User: An asparagine flanked by a leucine and an arginine stands out in this site on the target, a DUF4332 domain-containing protein from Actinomycetota. How do mutations in a minibinder fare against it?

Target: MGVRMASLEKLKGITEAQVERLHAAGVRGTDTLLRWGSTPDGRKEIAKETRIGLNRITDWVHRTDLMRVKGIDDDYARLLARAGVHSIVDLSTRNPMELHDEVEIAAAMERLVKRLPSRKVLGGWIEQARLMVRHVWYHDTWGEPELTGTQAPSLFPTPRV

Starting binder: MEIDNLRRFYQDFEERFNRAEDRALERGEEPLDDESYFEFYQENFDEHAEAYGISRRLREEYWSRIEEENRDKPLPVSEYALVFYRFLLSLLRR

The two are predicted to dock like this:
Amino acid sequence: MGVRMASLEKLKGITEAQVERLHAAGVRGTDTLLRWGSTPDGRKEIAKETRIGLNRITDWVHRTDLMRVKGIDDDYARLLARAGVHSIVDLSTRNPMELHDEVEIAAAMERLVKRLPSRKVLGGWIEQARLMVRHVWYHDTWGEPELTGTQAPSLFPTPRV
Amino acid sequence: MEIDNLRRFYQDFEERFNRAEDRALERGEEPLDDESYFEFYQENFDEHAEAYGISRRLREEYWSRIEEENRDKPLPVSEYALVFYRFLLSLLRR
Repeated sequence: MGVRMASLEKLKGITEAQVERLHAAGVRGTDTLLRWGSTPDGRKEIAKETRIGLNRITDWVHRTDLMRVKGIDDDYARLLARAGVHSIVDLSTRNPMELHDEVEIAAAMERLVKRLPSRKVLGGWIEQARLMVRHVWYHDTWGEPELTGTQAPSLFPTPRV
Repeated sequence: MEIDNLRRFYQDFEERFNRAEDRALERGEEPLDDESYFEFYQENFDEHAEAYGISRRLREEYWSRIEEENRDKPLPVSEYALVFYRFLLSLLRR
């Protein structure tokens, strides 16, 4: 009976069979999913071991990263993805007014949320993102500095090159 | 009208891809990568768009954006939705 089952259930669209395959691969919760899936090679390895599509693994890693922001649940993370915000890094670079326009279009096309986040709410999420440590890398961002100017130097190993 | 057809087309095309990948994985094949995702678009796009009544002009316009995004290296799978929604936005602002 584990918290790990409830954690993966936060990801809408994941099936019981996919949860079981993730568990068998050692990914028992969203925190492990994000940690192992932080790099392109890690995401590929998870997809291979679990026989789950890479696009699904990547999507879930992105949603998990975004949900680190207070106030962003899975529905909002999915809405943000439609607006081109896939990770904390993407969110941290956005202008709240421009993002609100893109989110409004995405929400009109798909009914992902009951309430559209206001420009003020988006601004708060962006400010949080700017203060957070990067957890998702891509090959072309390998070795870039972590986000935030208030963060202590990383005491944890960076992903291997 | 036309925008609604495009929305339905895109949502169902994503689902069609996911089901094709699921079948491949059930056969013991490897997960598809970004290059294979683009190949799926090349092989299936026109037929699927035609089934949804998407005009040739719009198909060519949208496809040219996908081609441009894939010119130097495969477009990451996560970026296809962004390209589509930006295309829809451009149509709404005409």

Model: Every structure and binding effect here is inferred by computation, not observed. Each round mutates the reference, the best binder so far. Initially that is the starting design, which has no reliably predicted placement.

User: Do aspartate 72 to arginine and tyrosine 85 to phenylalanine give better affinity?

Model: Yes, far better predicted affinity, and this becomes the reference. A definite pose appears, with Phe85 in helix 4 against the target's Ala106, while Arg72 in helix 3 makes no lasting contact. Dropping the hydroxyl plausibly suits that nonpolar spot, but neither mutation is tested alone.

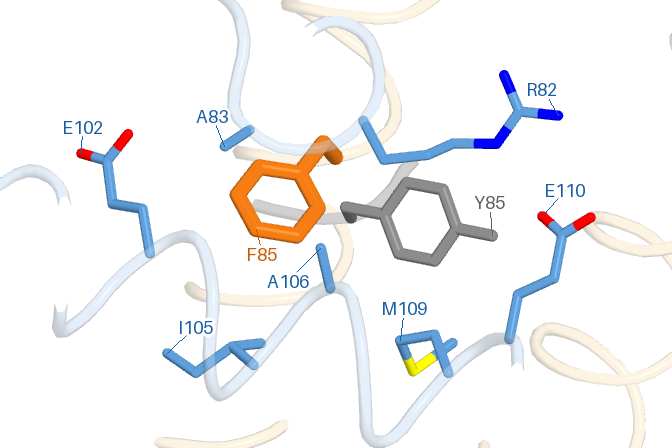
Tyrosine 85 to phenylalanine near Ile105, Ala106 and Met109, with the old side chain gray, the new one orange and target residues blue. In every panel, a dashed line is a polar contact in that particular model; some don't hold up in repeat predictions, and the text doesn't count them.

User: With glutamate 21 to serine and aspartate 34 to serine, is affinity lost or gained?

Model: Predicted affinity falls sharply, and no dependable pose remains. In the reference, Glu21 in helix 1 hydrogen-bonds to the backbone of the target's Leu54 and Asn55, and Asp34 in helix 2 pairs with its Lys44. Small, neutral serines probably replace neither interaction.

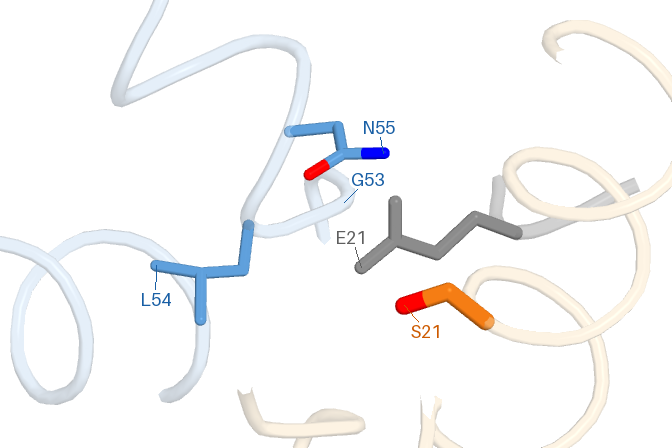
Glutamate 21 to serine beside the target's Gly53, Leu54 and Asn55.

User: Are glutamate 26 to aspartate and glutamate 79 to phenylalanine likely to make it stickier?

Model: No, predicted binding is about unchanged, so the reference stays. Shortening residue 26 in helix 1 costs a salt bridge to the target's Arg21. In a shifted pose, Phe79 in helix 4 meets the target's Ala81 and His86, removing a negative charge near its Asp90. These effects may cancel.

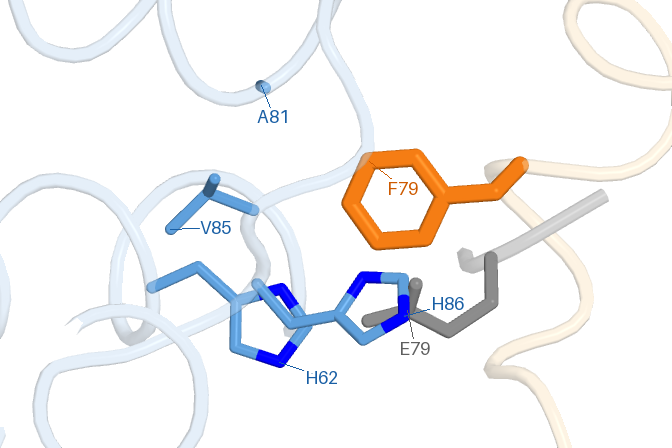
Glutamate 79 to phenylalanine near the target's Ala81 and His86, with the old binder overlaid on the new pose.

User: With tyrosine 10 to histidine and lysine 73 to arginine, is the complex more or less stable?

Model: Much less stable in the model, with no trustworthy placement. Tyr10 in helix 1 lies against the target's Arg82 and hydrogen-bonds to it, while loop residue Lys73 rests on its His139. Histidine may be too short, though the arginine could also contribute.

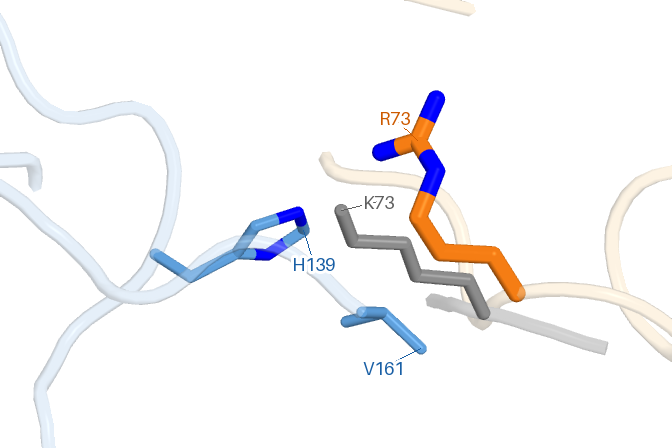
Lysine 73 to arginine near the target's His139, with the variant overlaid on the earlier pose.

User: Quick check on aspartate 22 to valine and glutamate 30 to lysine: gain, loss or wash?

Model: A large predicted loss, leaving the pose uncertain. Valine cannot reproduce Asp22's salt bridge to the target's Arg56 or its hydrogen bond to the Gly53 backbone. Loop residue Glu30 only grazes the target's Lys48, but a lysine there could be repelled.

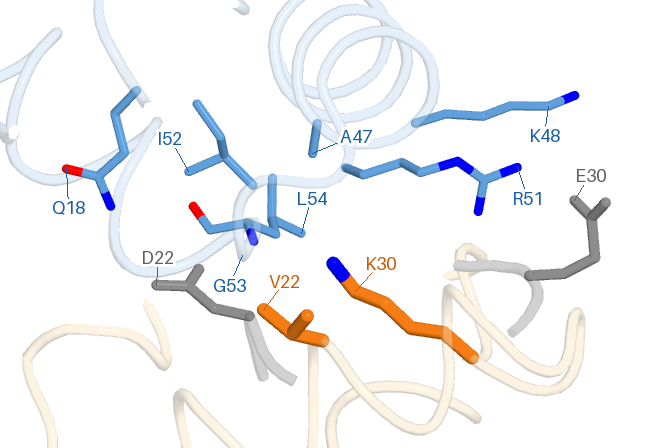
Aspartate 22 to valine and glutamate 30 to lysine near the target's Lys48 and Gly53.

User: Do glutamine 11 to tyrosine and glutamate 79 to aspartate improve affinity?

Model: No, computed affinity is far poorer, with no convincing pose. Gln11 in helix 1 hydrogen-bonds to the backbone of the target's Met109, which a bulky ring may not manage. Glu79 touches the target's Tyr138, and aspartate has less reach.

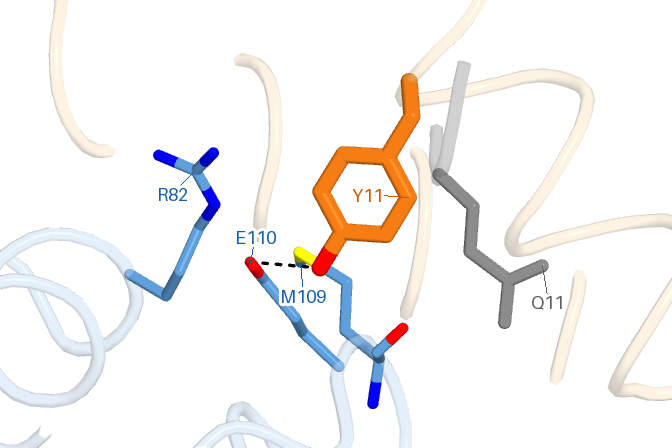
Glutamine 11 to tyrosine near the target's Arg82, Met109 and Glu110.

User: Do arginine 19 to glutamate and proline 31 to isoleucine lose or gain affinity?

Model: They gain predicted affinity, and both carry forward. Residue 19 in helix 1 only brushes the target's Arg56 either way, but its reversed charge may suit this basic patch. Loop residue 31 loses contact with the target's Lys48. As the pose shifts, Leu32 takes over there, and Leu25 and Glu26 settle against the target's Ala47 and Arg51, so the benefit may be indirect.

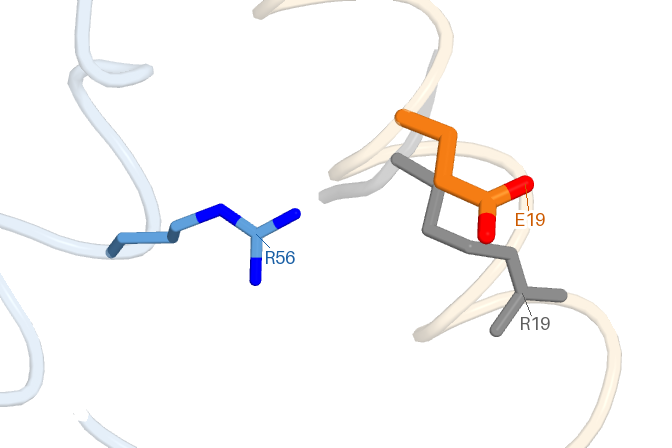
Arginine 19 to glutamate beside the target's Arg56.

User: Are glutamate 21 to asparagine and aspartate 34 to glutamate likely to make it stickier?

Model: No, likely far less sticky, and the model finds no firm pose. Asparagine is shorter than Glu21 and neutral, probably a poor match for the target's backbone at Leu54 and Asn55. Glu34 keeps its charge, but extra length could disturb the pairing with the target's Lys44.

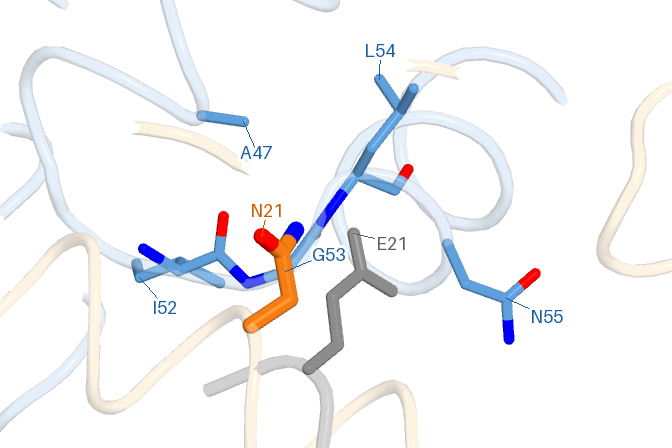
Glutamate 21 to asparagine near the target's Leu54 and Asn55, with the variant overlaid on the earlier pose.

User: Would glutamate 21 to asparagine with glutamate 79 to leucine make the complex more or less stable?

Model: Far less stable, by prediction, again without a reliable pose. Glu79 now hydrogen-bonds to the target's His86, which leucine cannot do. Asn21 recurs with a different partner, which casts suspicion on it without isolating it.

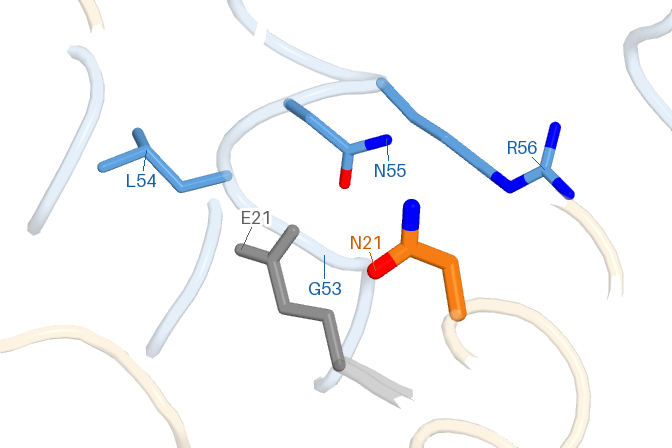
Glutamate 21 to asparagine beside the target's Gly53 through Arg56.

User: Asparagine 5 to arginine and tyrosine 37 to lysine: gain, loss or wash?

Model: A heavy computed loss. Residue 5 stays clear of the target. Tyr37 in helix 2 covers the target's Leu54 and hydrogen-bonds to its Asn55 backbone. Lysine still bonds to Asn55 but gives up the Leu54 packing, and the pose moves, suggesting that the ring matters.

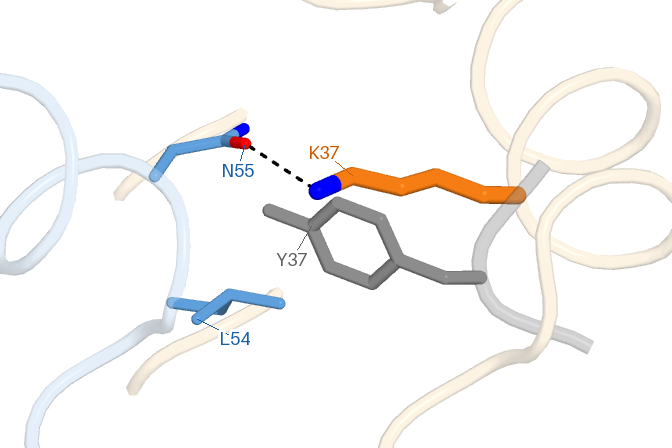
Tyrosine 37 to lysine beside the target's Leu54 and Asn55.

User: Do tyrosine 10 to histidine and leucine 32 to aspartate give better affinity?

Model: No, much poorer modelled affinity. The binder shifts, and His10 keeps the target's Met109 but loses its Arg82. Asp32 forms a salt bridge with the target's Lys48 but abandons its Leu54. An exposed charge pair may be poor compensation for nonpolar packing.

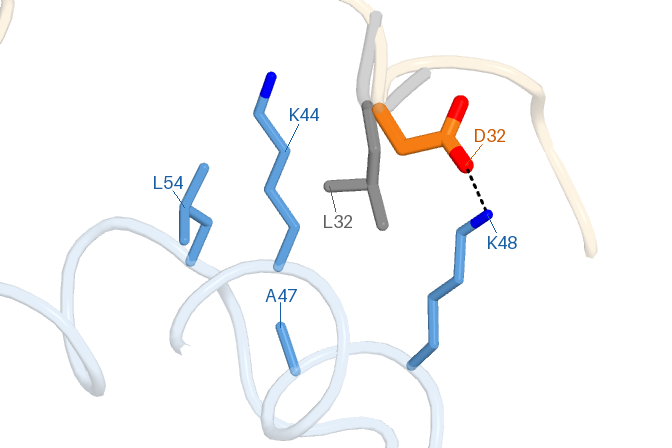
Leucine 32 to aspartate near the target's Lys48 and Leu54.

User: Is affinity lost or gained with arginine 7 to phenylalanine and asparagine 18 to aspartate?

Model: Neither, in the prediction, so the reference stands. In helix 1, Phe7 still touches the target's Met109 but lacks arginine's hydrogen bonds to the Ala108 and Met109 backbone. Asp18 keeps a hydrogen bond to the target's Asn55 and adds a salt bridge to its Arg56, perhaps offsetting that.

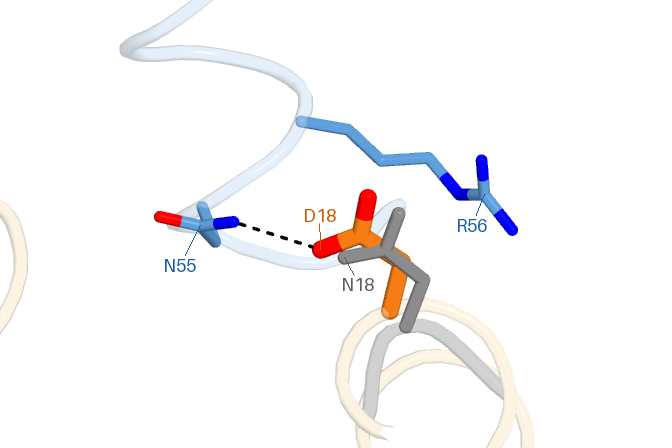
Asparagine 18 to aspartate beside the target's Asn55 and Arg56.

User: Should glutamate 21 to leucine and serine 78 to asparagine make it stickier?

Model: No, it is predicted to be much less sticky. Leu21 still touches the target's Gly53 but cannot hydrogen-bond to the neighboring backbone, and the pose shifts. Asn78 in helix 4 picks up the target's Thr58, apparently too little in return.

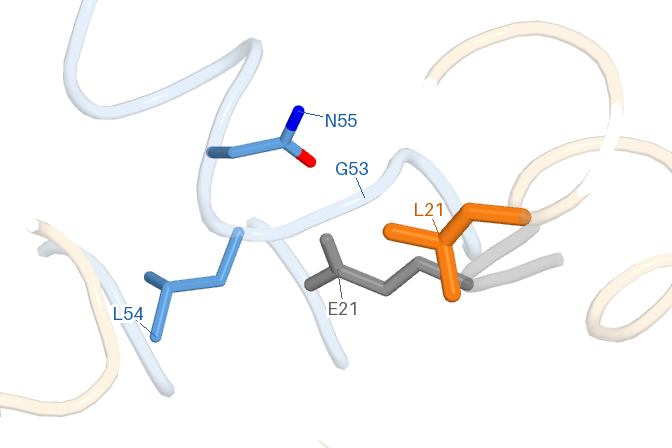
Glutamate 21 to leucine beside the target's Gly53, Leu54 and Asn55.

User: With aspartate 22 to leucine and glutamate 26 to lysine, is the complex more or less stable?

Model: Much less stable, as modelled. Salt bridges to the target's Arg56 and Arg21 vanish, as does the hydrogen bond to its Gly53. In the altered pose, both new residues merely skim the target's Arg51. Trading acids for a nonpolar and a positive side chain probably suits these arginines badly.

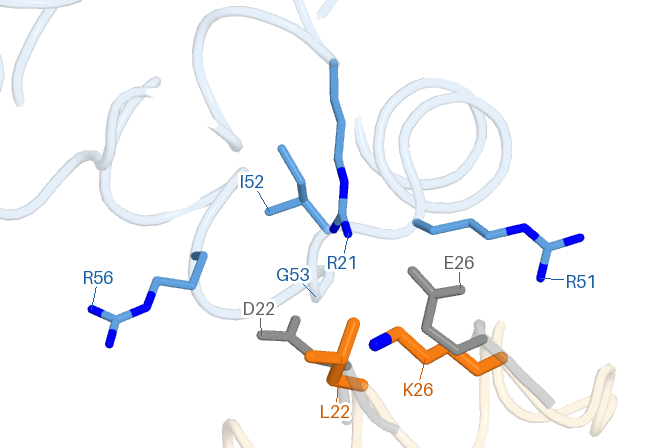
Aspartate 22 to leucine and glutamate 26 to lysine near the target's Arg21, Arg51 and Arg56.

User: Leucine 32 to valine and glutamate 79 to aspartate: gain, loss or wash?

Model: A large predicted loss. Asp79 preserves the contacts with the target's His86, whereas Val32 loses its Lys48 and hardly reaches its Leu54. The binder's Glu21 and Leu25 also lose packing. The shorter valine is the likelier cause, though Asp79 appeared in an earlier loss too.

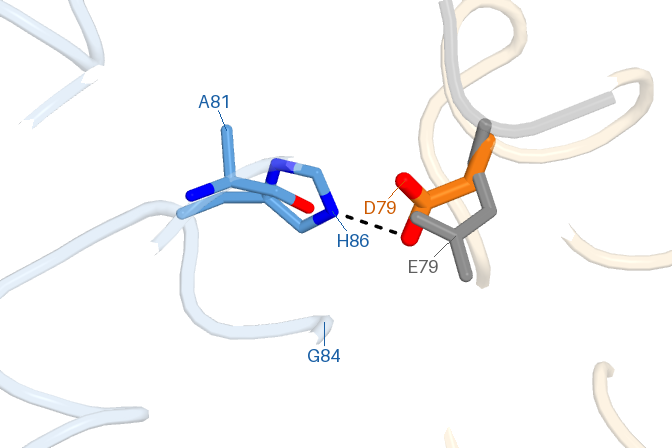
Glutamate 79 to aspartate near the target's Ala81, Gly84 and His86.

User: Do phenylalanine 17 to methionine and glutamate 19 to arginine improve affinity?

Model: No, expected affinity is far poorer, and the placement becomes unreliable. Phe17 in helix 1 rests on the target's Asn55, and flexible methionine may support it less well. Arg19 restores a positive charge near the target's Arg56, though earlier designs held a pose with it.

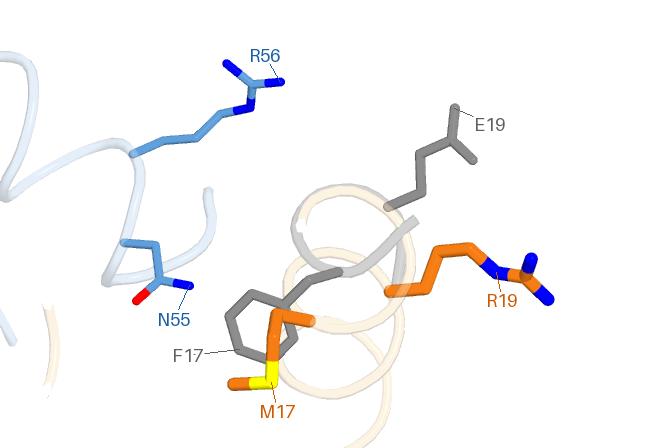
Phenylalanine 17 to methionine and glutamate 19 to arginine near the target's Asn55 and Arg56.

User: Do tyrosine 37 to lysine and proline 74 to arginine lose or gain affinity?

Model: They lose a great deal of predicted affinity. Lys37 scarcely meets the target's Leu54, and as the binder moves, Leu32's packing and Asp34's salt bridge go too. Loop residue 74 leaves the target's His139 and just grazes its Trp142. The repeated loss with Lys37 again points to the missing ring.

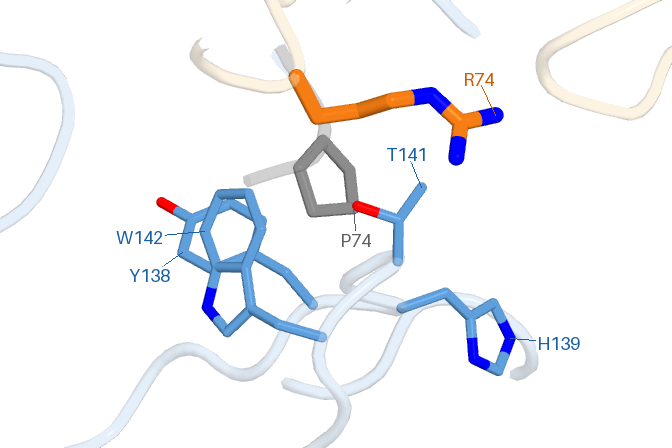
Proline 74 to arginine near the target's His139 and Trp142.

User: Are proline 74 to arginine and leucine 82 to phenylalanine likely to make it stickier?

Model: Yes, predicted to be stickier, and both are kept. In helix 4, Leu82 lay against the target's Arg82 and Met109. Phe82 instead covers its Ala83 and Gly84, small residues that may leave room for a ring. The pose adjusts, and Glu14 gains a hydrogen bond to the target's Asn55, while nearing its like-charged Asp59. Arg74 only brushes the target's His139, so phenylalanine is the more plausible contributor, though untested alone.

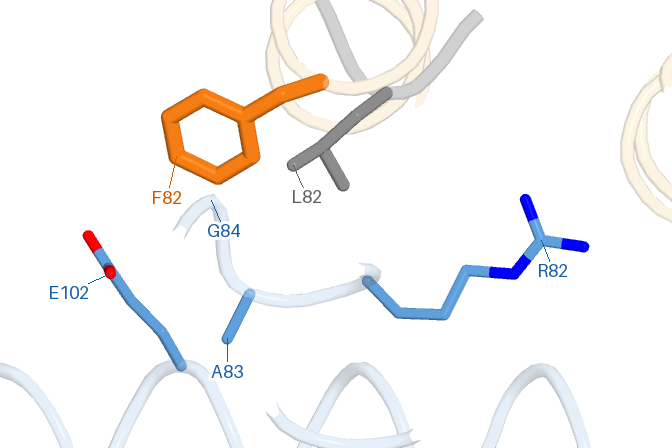
Leucine 82 to phenylalanine near the target's Ala83 and Gly84, with the old binder overlaid on the new pose.

User: Which design is best overall?

Model: This last reference, predicted to bind far better than the start, with a confidently modelled interface. It carries Glu19, Ile31, Arg72, Arg74, Phe82 and Phe85.

Final binder: MEIDNLRRFYQDFEERFNEAEDRALERGEEILDDESYFEFYQENFDEHAEAYGISRRLREEYWSRIEEENRRKRLPVSEYAFVFFRFLLSLLRR

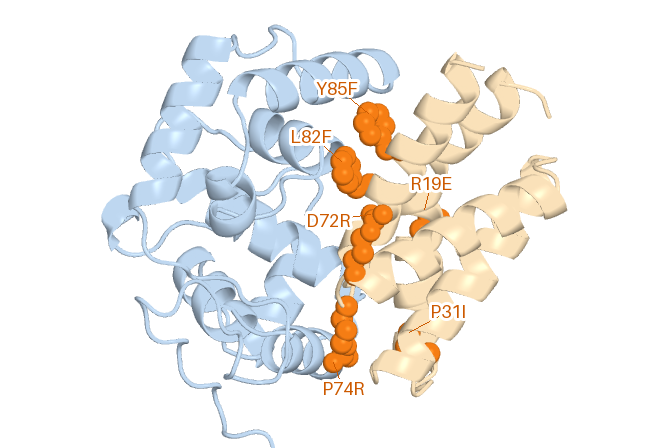
The final complex, with the target pale blue, the binder pale orange and side chains differing from the start as orange spheres.

User: What does this target want from a binder?

Model: The predictions favor a close fit around the target's Gly53 through Arg56, although paired mutations leave individual contributions uncertain. The binder's Glu21 and Asp22 supply carboxylates for the backbone there, Phe17 and Asn18 meet Asn55, and Leu32 and Tyr37 cover Leu54. Acids at binder positions 14, 15, 22, 26 and 34 pair with the target's arginines and Lys44.

On the other side, the predictions favor nonpolar residues in helix 4: Phe82 over the target's Ala83 and Gly84, and Phe85, Leu88 and Leu89 over its Ile105, Ala106 and Met109. The binder's Tyr10 and Gln11 also engage that methionine.

They argue against replacing the binder's Glu21 or Asp22 with neutral residues, shrinking Tyr10 or Leu32, swapping Tyr37 for lysine, or facing the target's basic patch with positive charge.